The target is the Transcription regulator TrmB N-terminal domain-containing protein, from Archaea.

Target sequence: MDSKIENDLISEIHLNPIQTKVYLLVTCYGKMTPQTISEKLKISLDDAHTAAKDLMNLGAFIDISETEFEAMHPRFTVVNMYRRMCERENIEFKRNKIVDSIGVILEKPYDDARTK

Starting binder sequence: NEDELSEEDRQIFKRHVRRLLERVLEESGLPKREVAEKVLRALSKYRGSPSMDELLREVREDIEEWAR

This is the structural model for those sequences.
């Protein structure tokens, strides 16, 4: 995955590195269990599960089944996470071109992973 | 206005939600009512601007109709 997108998610939205990697993995590759996330990112199962639940609380993920997390559409999740960061940190919300562009860039890999 | 959603954005969001409902139904095996509740819960995490609040209202109505 492009390191610029990772850096922008951290700098603009204040995701931590694990949350960022989990968000991008599921967004670009499709729904996953915490187990699969743990294996692909080489992180502990607890860290994978915690990051996925954090992303659910931010509106980026949905528990699509009893065991799997799925990403919501990135054009909206990236902007929503940014808005929530602004509220949390007492920053006036303004349209952020970097954030908007991340959502647009991720749309194609998101769709490609989810079509036959 | 910095918060205005384009018509394109609105249609992308509506299509996404419809596809999401269908995928959750297929993947989970849950009844339509439970699928609708799950998706509505996920959408409740979205913070509103006036244009986003309007879109979410429309989408919630679409979800309720789908679940009938």
């Amino acid at each position: 995955m492009d390191s610029k997108i990772e850096n922008d998610l951290i700098s603009e939205i204040h995701l931590n590195p694990i949350q960022t990697k989990v968000y991008l993995l599921v967004t670009c590759y499709g729904k996953m269990t915490p187990q699969t996330i743990s294996e692909k990112l080489k992180i502990s199962l607890d860290d994978a599960h915690t990051a996925a639940k954090d992303l659910m609380n931010l509106g980026a993920f949905i528990d699509i089944s009893e065991t799997e997390f799925e990403a919501m559409h990135p054009r909206f999740t990236v902007v929503n996470m940014y808005r929530r960061m602004c509220e949390r940190e007492n920053i006036e919300f303004k349209r952020n071109k970097i954030v908007d562009s991340i959502g647009v860039i991720l749309e194609k890999p998101y769709d490609d992973a989810r079509t036959k | 206005n910095e918060d205005e959603l384009s018509e394109e954005d609105r249609q992308i969001f509506k299509r996404h939600v419809r596809r999401l409902l269908e995928r959750v139904l297929e993947e989970s095996g849950l009844p339509k009512r439970e699928v609708a509740e799950k998706v509505l819960r996920a959408l409740s995490k979205y913070r509103g601007s006036p244009s986003m609040d309007e879109l979410l209202r429309e989408v919630r109505e679409d979800i309720e109709e789908w679940a009938r």

All structures and binding outcomes below are computed predictions, not laboratory measurements.

## Round 1: Arg47Pro and Ser49Asn

In a binder loop, Arg47 forms a salt bridge with target Glu87, lies against target Arg83 and Arg84, and makes a backbone hydrogen bond to target Asn80. Binder Ser49 only grazes target Arg83. What happens with Arg47Pro and Ser49Asn?

Prediction: The design ranks lower, so the starting binder remains the current lead. Pro47 still meets both arginines, but the salt bridge goes, as do the backbone bonds from binder positions 45 and 47 to target Asn80. Proline's rigid ring may distort the loop.

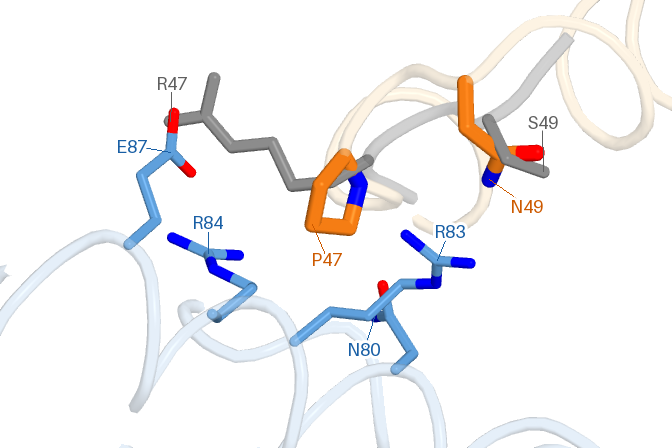
Arg47Pro and Ser49Asn near target Asn80, Arg83, Arg84 and Glu87, with old side chains gray, new ones orange and target residues blue. In every panel, a dashed line is a polar contact in that particular model; some don't hold up in repeat predictions, and the text doesn't count them.

## Round 2: His16Gln and Tyr46Phe

His16, in the binder's first helix, touches target Met72 and His73. Tyr46, in its second, rests against target Phe76 and Asn80 and hydrogen-bonds to the backbone of target Gly59. How do His16Gln and Tyr46Phe fare?

Prediction: The ranking is about the same, and neither swap is kept. Gln16 meets target His73 and Phe76, while Phe46 keeps its packing without the hydrogen bond. The tyrosine hydroxyl therefore looks dispensable.

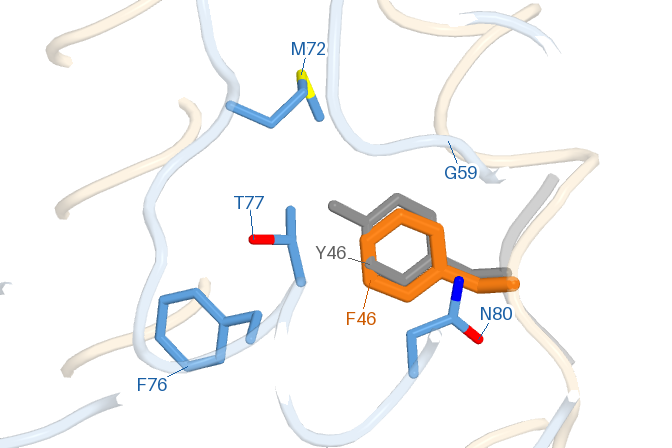
Tyr46Phe beside target Gly59, Phe76 and Asn80.

## Round 3: Asp3Ser and Lys38Phe

Asp3, in the binder's opening loop, pairs with target Arg83 and touches target Phe93. Lys38, in its second helix, lies against target Ile62 and holds target Asp63 through a salt bridge and a hydrogen bond. What do Asp3Ser and Lys38Phe do?

Prediction: They are predicted to weaken binding greatly and are dropped. Both new side chains only skim the target. Losing the salt bridges is a likely cause, since neither replacement carries a charge.

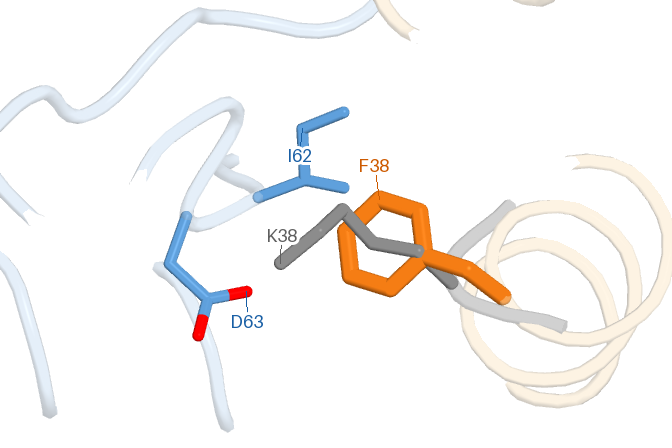
Lys38Phe beside target Ile62 and Asp63.

## Round 4: Phe13His and Arg23Met

On the binder's first helix, Phe13 meets target Phe76. Binder Arg23 pairs with target Glu70 and touches target Ile64 and the like-charged Arg114. Where do Phe13His and Arg23Met leave the design?

Prediction: It is a far poorer predicted binder, and the lead stands. His13 still reaches Phe76, and Met23 contacts target Lys31, Ile64 and Glu70 without a salt bridge. Binder Ile12 also parts from Phe76. Both the more polar ring and the missing charge could contribute.

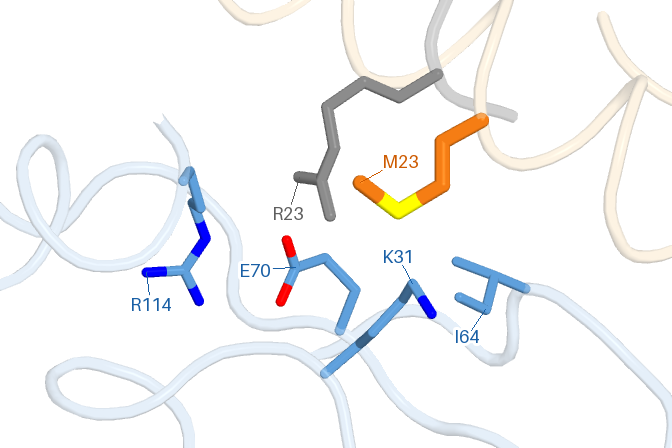
Arg23Met among target Lys31, Ile64, Glu70 and Arg114.

## Round 5: Glu26Lys and Glu27Tyr

Further along the binder's first helix, Glu26 has no lasting target contact. Binder Glu27 forms a salt bridge with target Lys31 and touches target Ile64, with target Glu68 nearby. What follows from Glu26Lys and Glu27Tyr?

Prediction: The pair is predicted to strengthen binding, and both swaps enter the current lead. Tyr27 lies against Lys31 and Ile64, while Lys26 finds no steady partner. Aromatic packing and relief from repulsion by Glu68 may outweigh the lost salt bridge, though neither swap is tested alone.

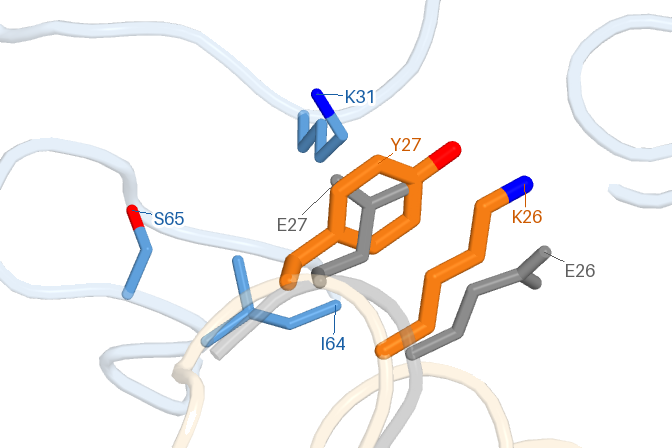
Glu27Tyr and Glu26Lys with target Lys31, Ile64 and Ser65.

## Round 6: Val39Arg and Lys45Leu

In the binder's second helix, Val39 brushes target Ile62. Binder Lys45 touches target Asn57 and Gly59, and its backbone hydrogen-bonds to target Asn80 and Arg84. How does the complex respond to Val39Arg and Lys45Leu?

Prediction: The result is a large predicted loss, and both are discarded. The binder can no longer be placed reliably on the target, so contacts cannot explain why.

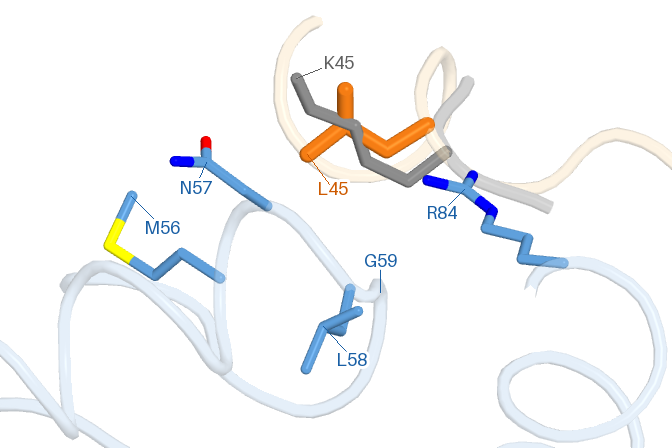
Lys45Leu with target Asn57, Gly59 and Arg84.

## Round 7: Ile12Glu and Arg23Ala

Ile12, in the binder's first helix, sits against target Arg75 and Phe76, while binder Arg23 touches target Ile64 and pairs with target Glu70. What comes of Ile12Glu and Arg23Ala?

Prediction: This variant ranks lower and is set aside. Glu12 ends up near the acidic target residues Glu107 and Asp111, and Ala23 hardly reaches Ile64. Charge repulsion, lost nonpolar packing and the missing salt bridge are all plausible costs.

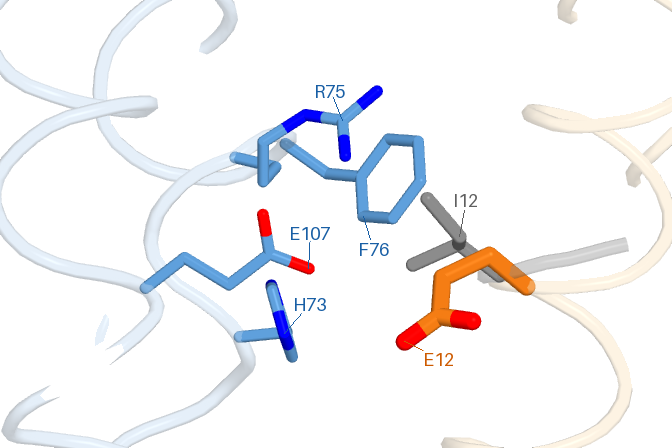
Ile12Glu near target Arg75, Phe76 and Glu107.

## Round 8: Arg19Met and Val24Asp

On the binder's first helix, Arg19 hydrogen-bonds to the backbone of target Arg114, and Val24 rests on target Ile64. What is the effect of Arg19Met and Val24Asp?

Prediction: They are predicted to impair binding severely, leaving the lead unchanged. The binder shifts, with Met19 against Arg114 and Asp24 just grazing target Lys31, and binder Leu20 loses target Ile62. A charged aspartate probably suits this nonpolar patch poorly, because burying it means stripping away its water.

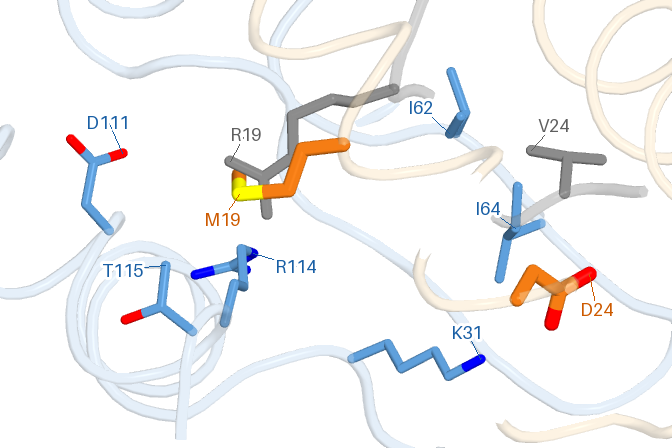
Arg19Met and Val24Asp with target Lys31, Ile62, Ile64 and Arg114.

## Round 9: Glu4Asp and Phe13Lys

Glu4, in the binder's opening loop, makes faint contact with target Arg95, and binder Phe13 leans on target Phe76. How do Glu4Asp and Phe13Lys compare with the current lead?

Prediction: They rank far lower and are not kept. Asp4 has no steady contact. Lys13 still touches Phe76, but binder Ile12 no longer does, and binder Glu2 loses contacts with Arg95. Lysine is probably a poor substitute for a nonpolar ring here.

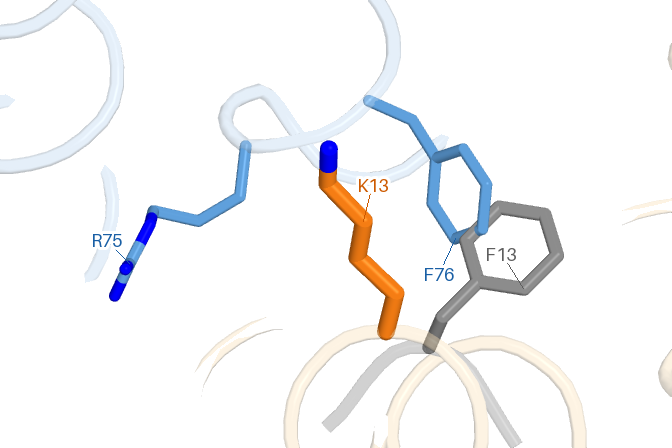
Phe13Lys beside target Arg75 and Phe76.

## Round 10: Arg23Phe and Arg47Gln

Binder Arg23 and Arg47 form salt bridges with target Glu70 and Glu87, respectively. What happens when Arg23Phe and Arg47Gln remove both charges?

Prediction: The design is a poorer predicted binder, so the lead holds. Phe23 lies against target Lys31, Ile64 and Glu70, while Gln47 has no lasting contact. All three replacements of Arg23 accompany losses, which suggests that its charge matters, although each comes with a second swap.

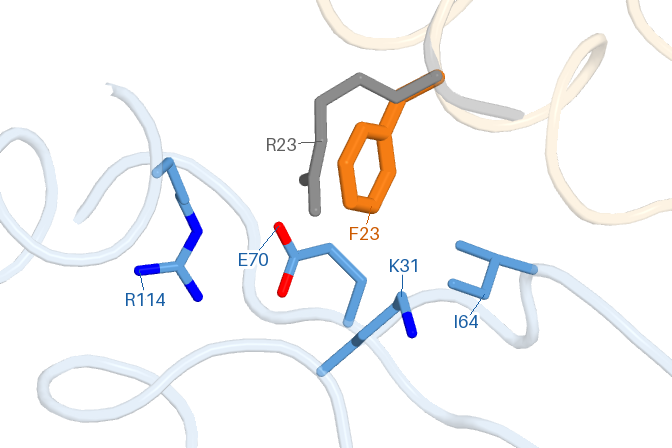
Arg23Phe among target Lys31, Ile64, Glu70 and Arg114.

## Round 11: Asp3Ser and Val24Met

In the current lead, binder Asp3 only brushes target Arg83 and Arg95, and binder Val24 touches target Ile64. What do Asp3Ser and Val24Met bring?

Prediction: They bring a predicted loss and are dropped. Ser3 has no steady partner. Met24 reaches both target Ile62 and Ile64, but binder Lys38 loses Ile62 and its hydrogen bond to the backbone of target Asp63. The longer methionine may crowd the lysine out.

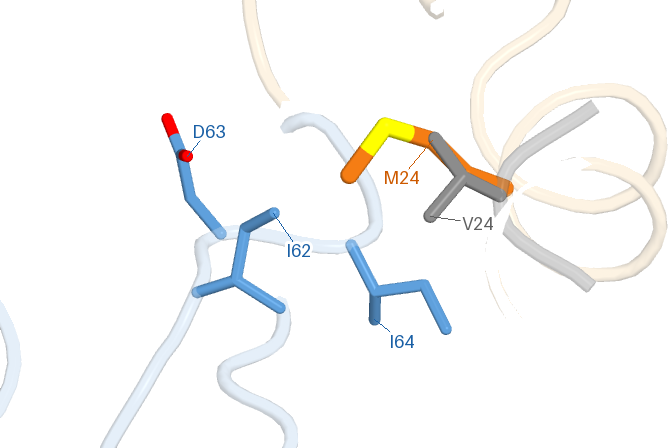
Val24Met beside target Ile62, Asp63 and Ile64.

## Round 12: Phe13Met and Tyr27Asp

Binder Phe13 contacts target Phe76, and binder Tyr27 lies across target Lys31 and Ile64. How does the design fare with Phe13Met and Tyr27Asp?

Prediction: It ranks lower, and the lead stays. Met13 keeps Phe76, while Asp27 keeps Lys31 but loses Ile64. Giving up two aromatic rings probably thins the packing, though their shares cannot be separated.

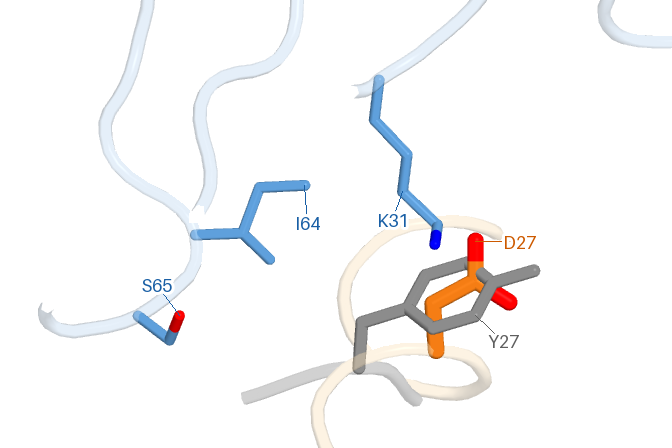
Tyr27Asp near target Lys31, Ile64 and Ser65.

## Round 13: Arg19Ser and Val24Phe

Binder Arg19 reaches the backbone of target Arg114, and binder Val24 sits against target Ile64. What results from Arg19Ser and Val24Phe?

Prediction: The swaps are predicted to weaken binding sharply, and neither is retained. Ser19 loses touch with the target. Phe24 meets target Ile62 and Ile64, but binder Lys38 loses the same contacts as in round 11, and binder Ala42 parts from target Met72. Extra bulk at position 24 again seems to disturb the second helix.

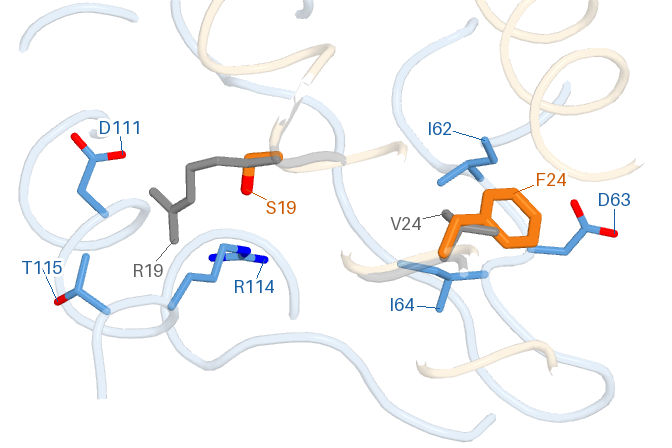
Val24Phe and Arg19Ser with target Ile62, Asp63, Ile64 and Arg114.

## Round 14: Phe13Glu and Lys45Val

Binder Phe13 rests on target Phe76, while binder Lys45 contacts target Asn57, Gly59, Asn80 and Arg84. Where do Phe13Glu and Lys45Val rank?

Prediction: They rank far lower than the current lead, which stands. Glu13 still meets Phe76, but binder Ile12 loses target Arg75 and Phe76, and Val45 only skims the lysine's former partners. A charge beside the target's ring is likely unfavorable, and valine's short, branched side chain may fit poorly too.

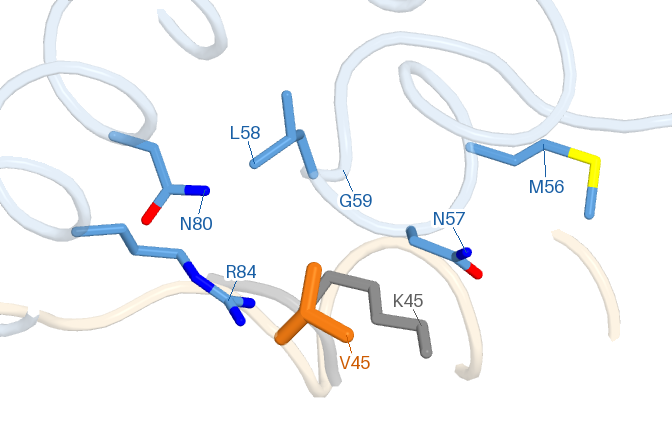
Lys45Val among target Asn57, Gly59, Asn80 and Arg84.

## Round 15: Arg19Lys and Arg47Gly

Binder Arg19 hydrogen-bonds to target Arg114, and binder Arg47 engages target Asn80, Arg83, Arg84 and Glu87. What do Arg19Lys and Arg47Gly do to the design?

Prediction: Predicted binding is essentially unchanged, and the lead is retained. Lys19 has no steady contact, and Gly47 only brushes Asn80 and Arg83. Neither arginine appears essential, so the missing Glu87 salt bridge is unlikely to explain rounds 1 and 10 alone.

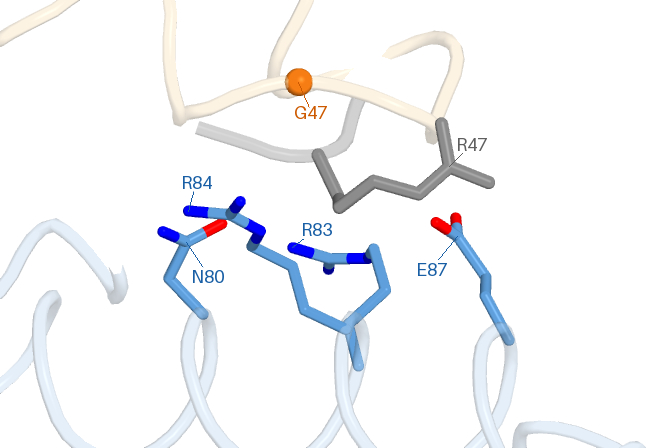
Arg47Gly near target Asn80, Arg83, Arg84 and Glu87.

## Round 16: Glu2Pro and Tyr46Leu

Glu2, in the binder's opening loop, touches target Lys94 and Arg95 and hydrogen-bonds with the latter. Binder Tyr46 lies against target Phe76 and Asn80. What follows from Glu2Pro and Tyr46Leu?

Prediction: This is a better predicted binder, and it becomes the current lead. Pro2 rests on target Phe93 and Lys94, and Leu46 keeps Asn80. Binder Leu43 now meets target Met72, and the backbone of binder Arg47 bonds to target Arg83. Proline may steady the loop while leucine lets the helix settle, but either swap could drive the gain.

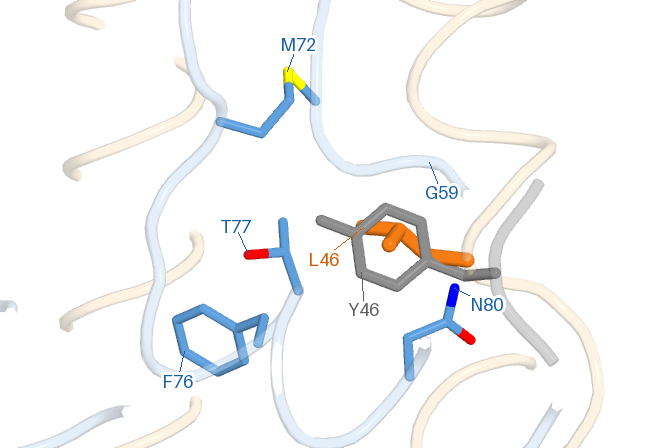
Tyr46Leu with target Met72, Phe76 and Asn80.

## Round 17: Tyr27Lys and Lys45Leu

Binder Tyr27 touches target Lys31 and Ile64, while binder Lys45 lies along target Asn57 and Gly59. How do Tyr27Lys and Lys45Leu fare?

Prediction: The predicted loss is large, and both are discarded. Lys27 keeps the tyrosine's partners but puts a positive charge beside target Lys31. Leu45 retains the backbone hydrogen bonds yet loses Asn57. Repulsion probably contributes, and the large losses with every Lys45 replacement suggest that its side chain matters too.

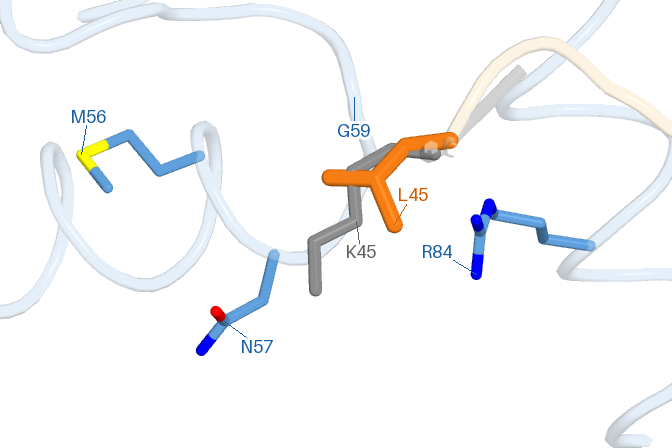
Lys45Leu beside target Met56, Asn57, Gly59 and Arg84.

## Round 18: His16Gln and Leu46Asn

Binder His16 touches target Met72 and His73 and hydrogen-bonds to the latter's backbone. Binder Leu46 contacts target Asn80. What is the effect of His16Gln and Leu46Asn?

Prediction: They are predicted to impair binding and are not kept. Asn46 adds a hydrogen bond to Asn80, while Gln16 retains only its packing against His73. Because His16Gln with Tyr46Phe is neutral in round 2, the polar Asn46 is the likelier cause, though the leads differ.

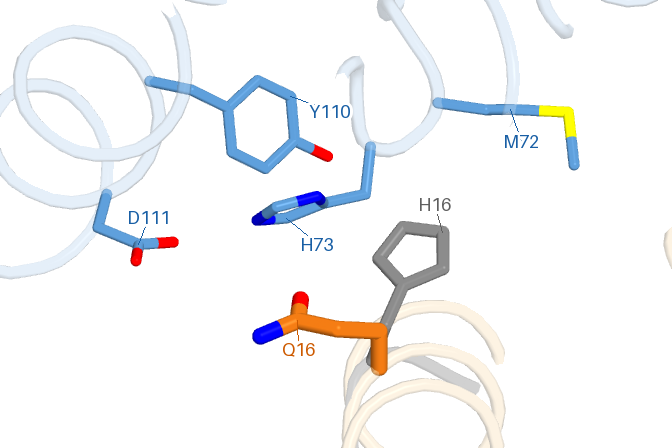
His16Gln near target Met72, His73, Tyr110 and Asp111.

## The final design and what the target wants

The best design comes from round 16. It carries Glu2Pro, Glu26Lys, Glu27Tyr and Tyr46Leu, ranks far higher than the start, and has a confidently predicted interface.

Final binder sequence: NPDELSEEDRQIFKRHVRRLLERVLKYSGLPKREVAEKVLRALSKLRGSPSMDELLREVREDIEEWAR

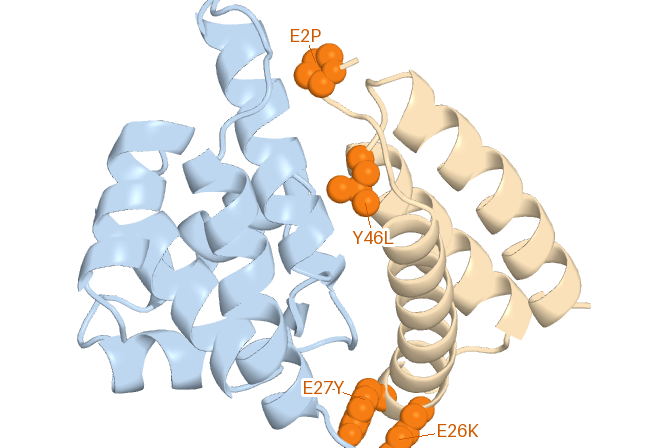
The final complex, with the target pale blue, the binder pale orange and side chains that differ from the start as orange spheres.

Because all swaps come in pairs, preferences at single positions are inferences. The predictions favor a nonpolar core, with binder Ile12 and Phe13 against target Phe76, and a compact Val24 and aromatic Tyr27 against target Ile64. Binder Leu20, Ala42 and Leu43 cover the patch formed by target Ile62 and Met72, though they are never varied. Proline at binder position 2 and leucine at 46 are favored together.

Around this core, the predictions favor keeping long, positive binder side chains: Arg23 for target Glu70, Lys38 for target Asp63, and Lys45 beside target Asn57 and Gly59. Binder Asp9 adds an untested salt bridge to target Arg75, while binder positions 16, 19 and 47 tolerate some substitutions.

On the binder, the predictions disfavor negative charge at 12 or 24, polar or charged residues at 13, extra bulk at 24, charge at 27, asparagine at 46 and proline at 47.